The binder covers a surface formed by two helices and the short loop between them, where prolines and small nonpolar side chains lie next to a polar, largely basic stretch. The surface belongs to an IclR helix-turn-helix domain-containing protein from unclassified Candidatus Kentron, and the sequence may be one domain of the full protein.

Target: MSERNMALEKALGILDLLMDHFTEGLTPMEIAKATGMSPPAVTRAIHTLRDTGHAEQMPENGRWRASHELARKATYILQSLDTARRRTEESLARITRT

Starting nanobody (VHH): QVQLVESGGGLVQPGGSLRLSCAASGFTFSRSLMNWYRQVPGQGLEWVTSIYTNGETMYADSVKGRFTVSRDNPKSTVSLQMNSLKPEDTGVYYCMAEEFGGILVEHWGQGTQVTVSS

Residues are numbered sequentially along each chain, without an antibody numbering scheme. All structures and shifts in binding come from a computational model, and none is measured. Each variant is compared with the baseline, the best design up to that point. The first baseline is the starting nanobody, which the model cannot place reliably on the target.

## Variant 1: I103G

I103G removes the side chain of binder Ile103 in CDR3, a residue with no assignable contacts in the unplaced baseline. Computed binding goes down. The variant also lacks a reliable position, so contacts cannot explain the loss.

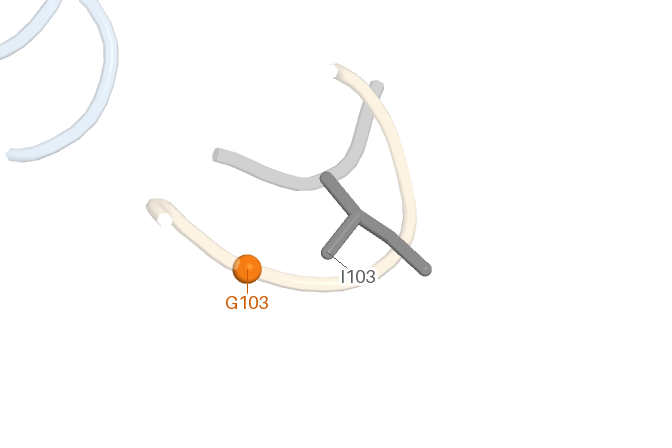
I103G, with no target residue near enough to draw; close-ups show the old side chain in gray, the new one in orange and target residues in blue. Throughout, dashed lines are the polar contacts of just the one model drawn; the description keeps to bonds found in a majority of the models.

## Variant 2: L33A and E106D

L33A trims a CDR1 leucine and E106D shortens a CDR3 acid, neither of which has known partners. The pair underperforms in silico. The binding mode remains uncertain, and the two changes cannot be judged separately.

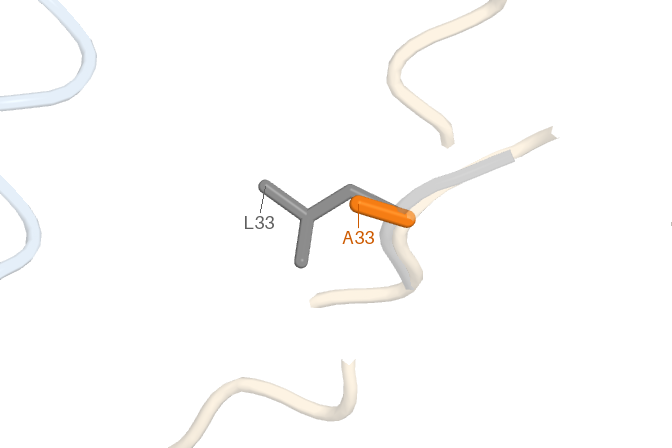
L33A, with the old binder superposed on the new pose and no target residue in drawing range.

## Variant 3: G102K and L104Q

G102K adds a positive charge to CDR3, and L104Q replaces a nearby leucine with a polar amide; the old contacts are undefined. The predicted effect is negative. No dependable complex emerges, although lysine may be a poor match for a basic target surface.

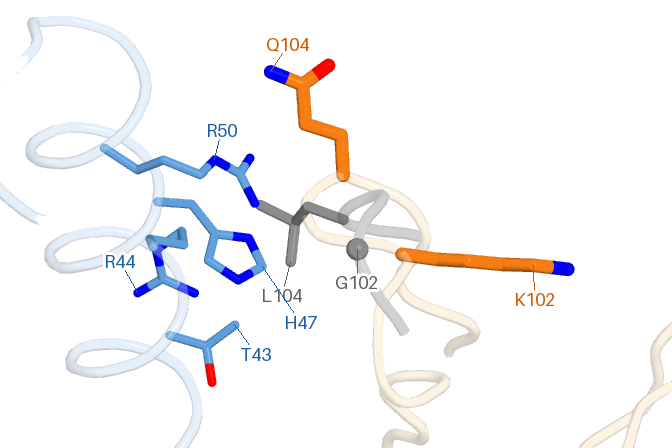
L104Q and G102K near target Thr43, Arg44, His47 and Arg50.

## Variant 4: S50H and E106D

S50H enlarges binder Ser50 in CDR2 and comes with E106D, again at positions without established contacts. Together they lower computed binding. The model still cannot settle on an orientation, leaving the cause open.

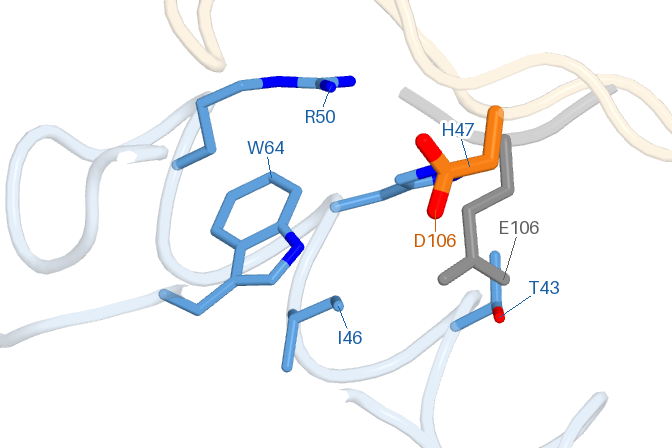
E106D near target Thr43, Ile46, His47, Arg50 and Trp64, with the old binder superposed on the new pose.

## Variant 5: Y52L

Y52L exchanges the aromatic side chain of binder Tyr52 in CDR2, whose partners are unknown, for a branched aliphatic one. This variant underperforms the baseline in silico. Leucine brings no reliable placement, so simply making the position nonpolar appears insufficient.

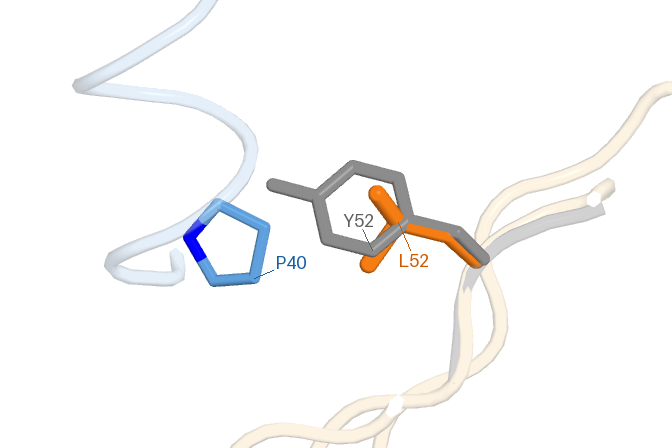
Y52L near target Pro40, with the old binder superposed on the new pose.

## Variant 6: Y52F

Y52F keeps the ring of the same tyrosine, still without defined contacts, and removes only its hydroxyl. The predicted effect is strongly positive, and the variant becomes the baseline.

The nanobody now takes a credible position, with its Phe52 resting against target Met29 and Pro39. Methionine and proline both offer good nonpolar surfaces to an aromatic ring. The tyrosine hydroxyl may be costly to bury there without a hydrogen-bonding partner, while leucine presumably lacks the flat face that fits the site.

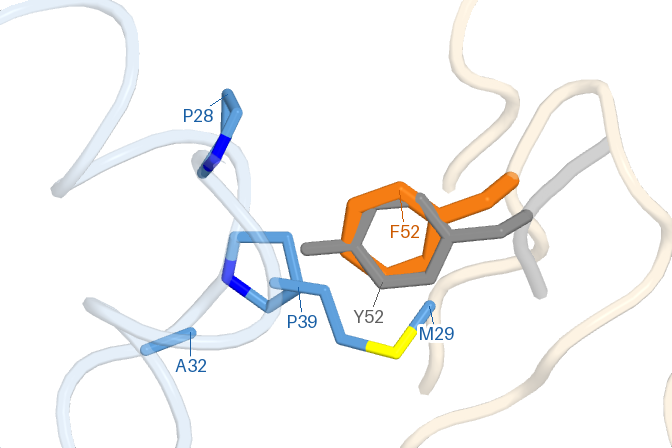
Y52F beside target Pro28, Met29, Ala32 and Pro39.

## Variant 7: I103G and V105Q

I103G and V105Q replace two branched CDR3 residues, neither in persistent contact with the target. Computed binding falls. The new residues make no lasting contact either, but binder Phe100 and Leu104 both lose their packing against target His47. The replaced side chains may therefore help shape the loop that presents those neighbours, though either change could be responsible.

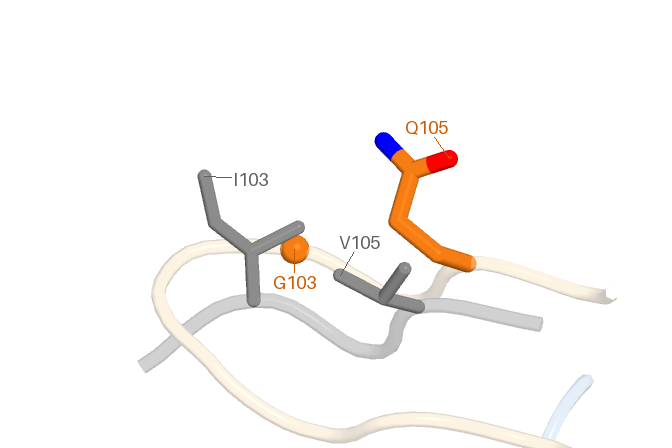
I103G and V105Q, with no target residue close enough to show.

## Variant 8: L104V

L104V shortens binder Leu104 in CDR3, which lies against target Thr43, Arg44 and His47. The predicted effect is negative. Valine keeps Thr43 and His47 but no longer reaches Arg44, and binder Phe100 loses His47. Leucine's extra length probably helps the two binder residues cover this face of the helix together.

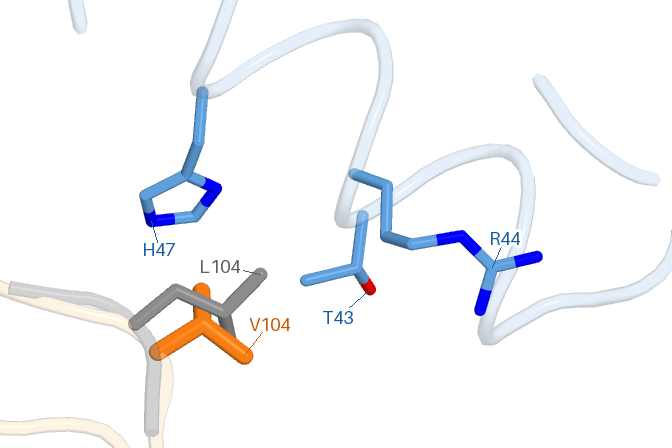
L104V beside target Thr43, Arg44 and His47.

## Variant 9: F52Y and N54D

F52Y restores the hydroxyl on the ring that touches target Met29 and Pro39, while N54D makes a CDR2 residue with no stable contact acidic. Computed binding drops sharply, and the model no longer places the nanobody with confidence. The hydroxyl is the likelier cause, since removing it alone has a large effect in variant 6, but Asp54 may contribute.

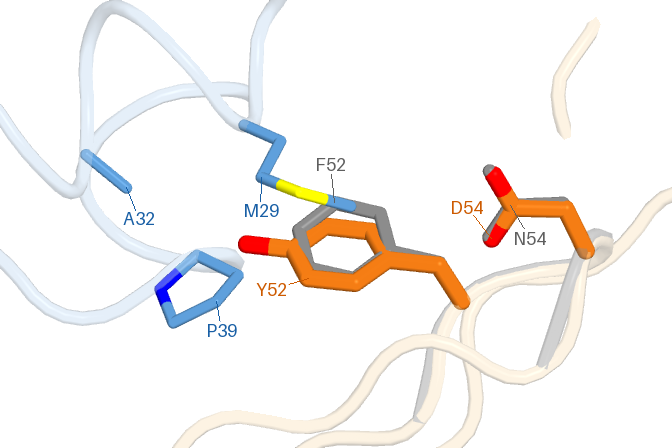
F52Y and N54D superposed on the earlier pose, with target Met29, Ala32 and Pro39.

## Variant 10: S50K and G102P

S50K lengthens binder Ser50, which touches target Pro39. G102P replaces the CDR3 glycine whose backbone forms a hydrogen bond with target Arg50. The variant underperforms by a wide margin in silico, and its orientation becomes uncertain. Lysine could crowd Pro39 and bury a charge, while proline could distort the loop; their shares cannot be separated.

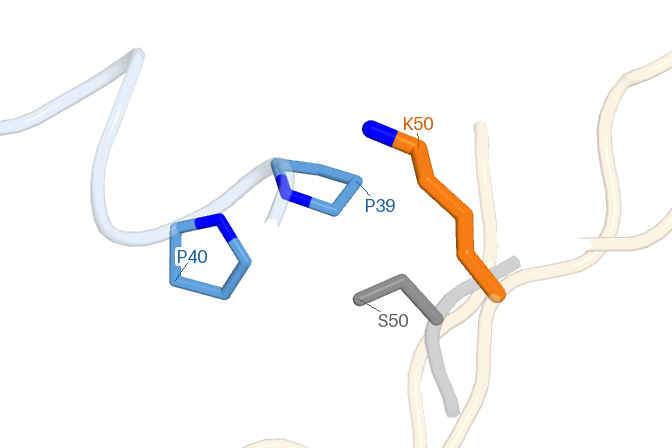
S50K near target Pro39 and Pro40.

## Variant 11: L33T

L33T puts a smaller, polar residue in place of binder Leu33, which sits against target Pro39 and Pro40. The predicted effect is strongly negative. This single change is enough to lose the defined binding mode. Proline rings offer mainly hydrocarbon surface, which threonine probably covers too poorly, consistent with the decline of the earlier variant carrying alanine here.

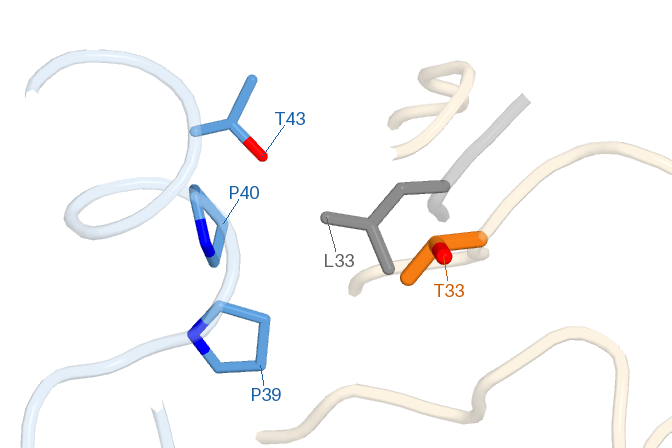
L33T near target Pro39, Pro40 and Thr43.

## Variant 12: N35I and S50L

N35I and S50L make two small polar residues hydrophobic: binder Asn35 in CDR1 touches target Pro40, and Ser50 touches Pro39. Computed binding goes down steeply. No trustworthy placement remains. Although prolines suit nonpolar partners, the space around them may be too tight for these shapes, and neither change is tested alone.

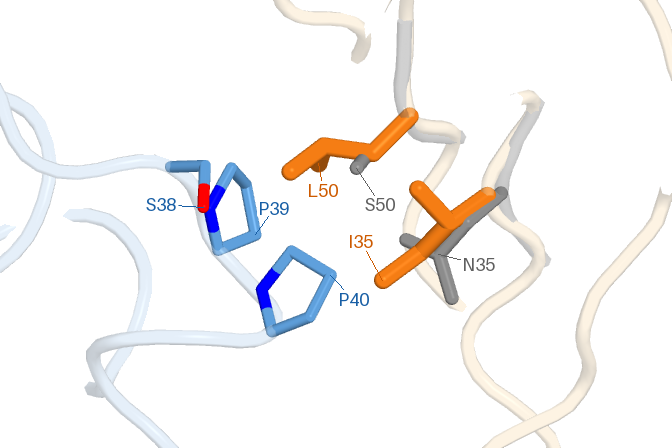
S50L and N35I superposed on the earlier pose, with target Ser38, Pro39 and Pro40.

## Variant 13: R31T and T53G

R31T removes a positive charge from CDR1 and T53G removes a side chain from CDR2, at positions with no consistent target contact. The pair outperforms in silico, and both changes join Y52F in the baseline.

Neither new residue holds a contact itself. However, binder Phe52 gains target Pro28, while binder Met58 loses target Lys33. Glycine may let the adjacent ring settle further into its site, or losing arginine may ease repulsion from the basic surface. Neither change can take the credit alone.

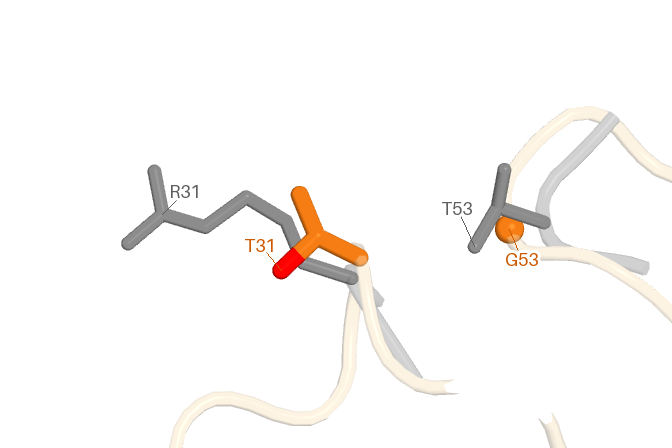
R31T and T53G, with no target residue within drawing distance.

## Variant 14: S50Y

S50Y places a large aromatic side chain where binder Ser50 meets target Pro39. The predicted effect is large and negative, and the complex loses its reliable arrangement. With no accompanying change, this variant points to limited room at position 50. Crowding also fits the declines of the variants carrying histidine, lysine or leucine there.

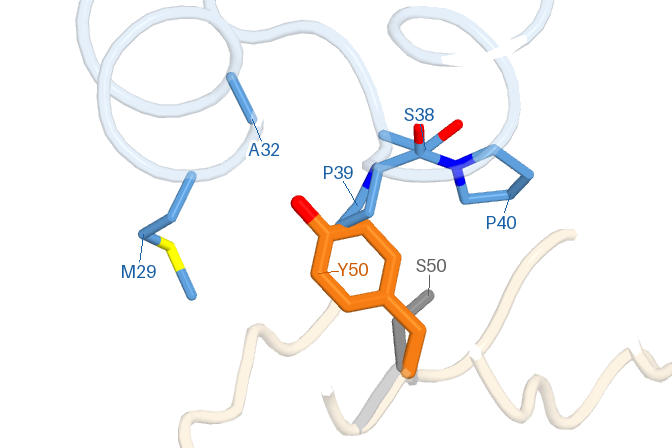
S50Y superposed on the earlier pose, with target Met29, Ala32, Ser38, Pro39 and Pro40.

## Variant 15: S32A

S32A removes the hydroxyl of binder Ser32, a CDR1 residue without a persistent partner on the target. Computed binding is essentially unchanged, and the baseline keeps serine. Alanine makes no lasting contact either, suggesting that the hydroxyl matters little.

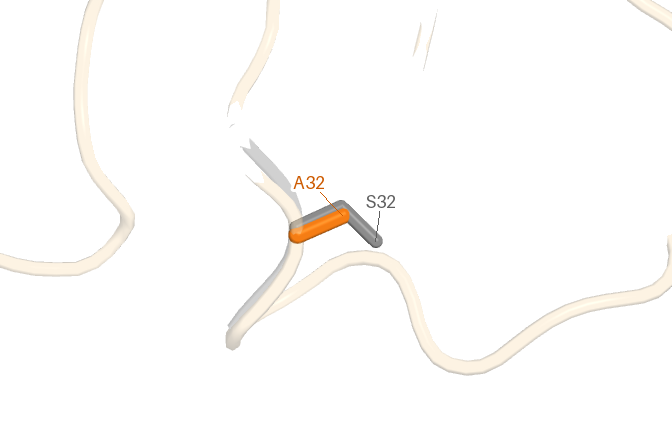
S32A, with no target residue near enough to appear.

## Variant 16: G102Y

G102Y adds an aromatic side chain to binder Gly102, whose backbone is hydrogen-bonded to target Arg50. The variant underperforms in silico. Tyr102 preserves that bond, but binder Phe100 loses contact with target His47. Glycine may allow a loop shape that larger residues disturb, which also fits the paired variants containing lysine or proline here.

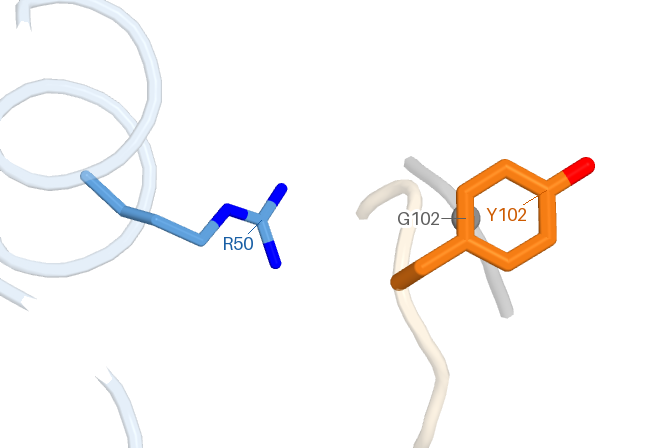
G102Y beside target Arg50.

## Final design and target preferences

The best design is variant 13, carrying R31T, Y52F and T53G. Its computed binding is far above that of the starting nanobody, and its predicted interface is moderately confident.

Final nanobody: QVQLVESGGGLVQPGGSLRLSCAASGFTFSTSLMNWYRQVPGQGLEWVTSIFGNGETMYADSVKGRFTVSRDNPKSTVSLQMNSLKPEDTGVYYCMAEEFGGILVEHWGQGTQVTVSS

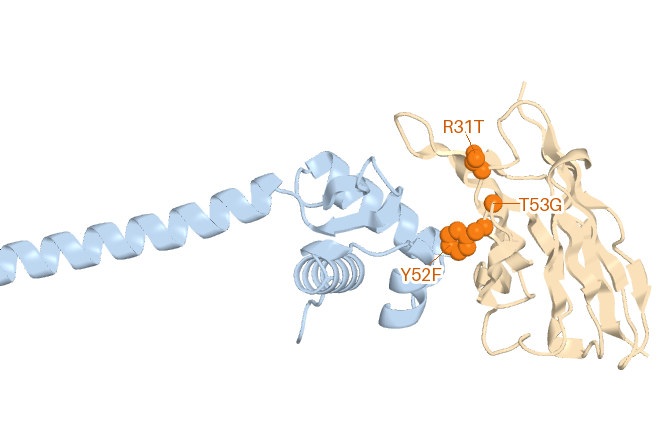
The final complex, with the target in pale blue, the binder in pale orange and side chains that differ from the start as orange spheres.

The predictions favor a close, largely nonpolar fit around target Pro39 and Pro40. Binder Leu33 covers both, supported by Asn35, Ser50, Met58 and the framework residues Tyr37 and Trp47. Position 52 does best with phenylalanine, which spans target Pro28, Met29 and Pro39, with binder Glu56 also touching Met29. Position 33 favors leucine over smaller residues, whereas position 50 appears to need a small side chain.

Further along the target helix, the modelled interface combines packing with complementary charge. Binder Phe100 and Leu104 cover target Thr43 and His47, and the backbone of binder Gly102 bonds to target Arg50. Binder Glu98 and Glu106 form salt bridges with target Arg44, and Glu98 also forms a hydrogen bond with Thr43, although no variant isolates either acid.

The predictions argue against a hydroxyl on the ring at 52, bulk at 50 or 102, and shorter side chains at 33 or 104. They also favor care with loop residues that never steadily touch the target, since changes there can shift the contacts of their neighbours in either direction.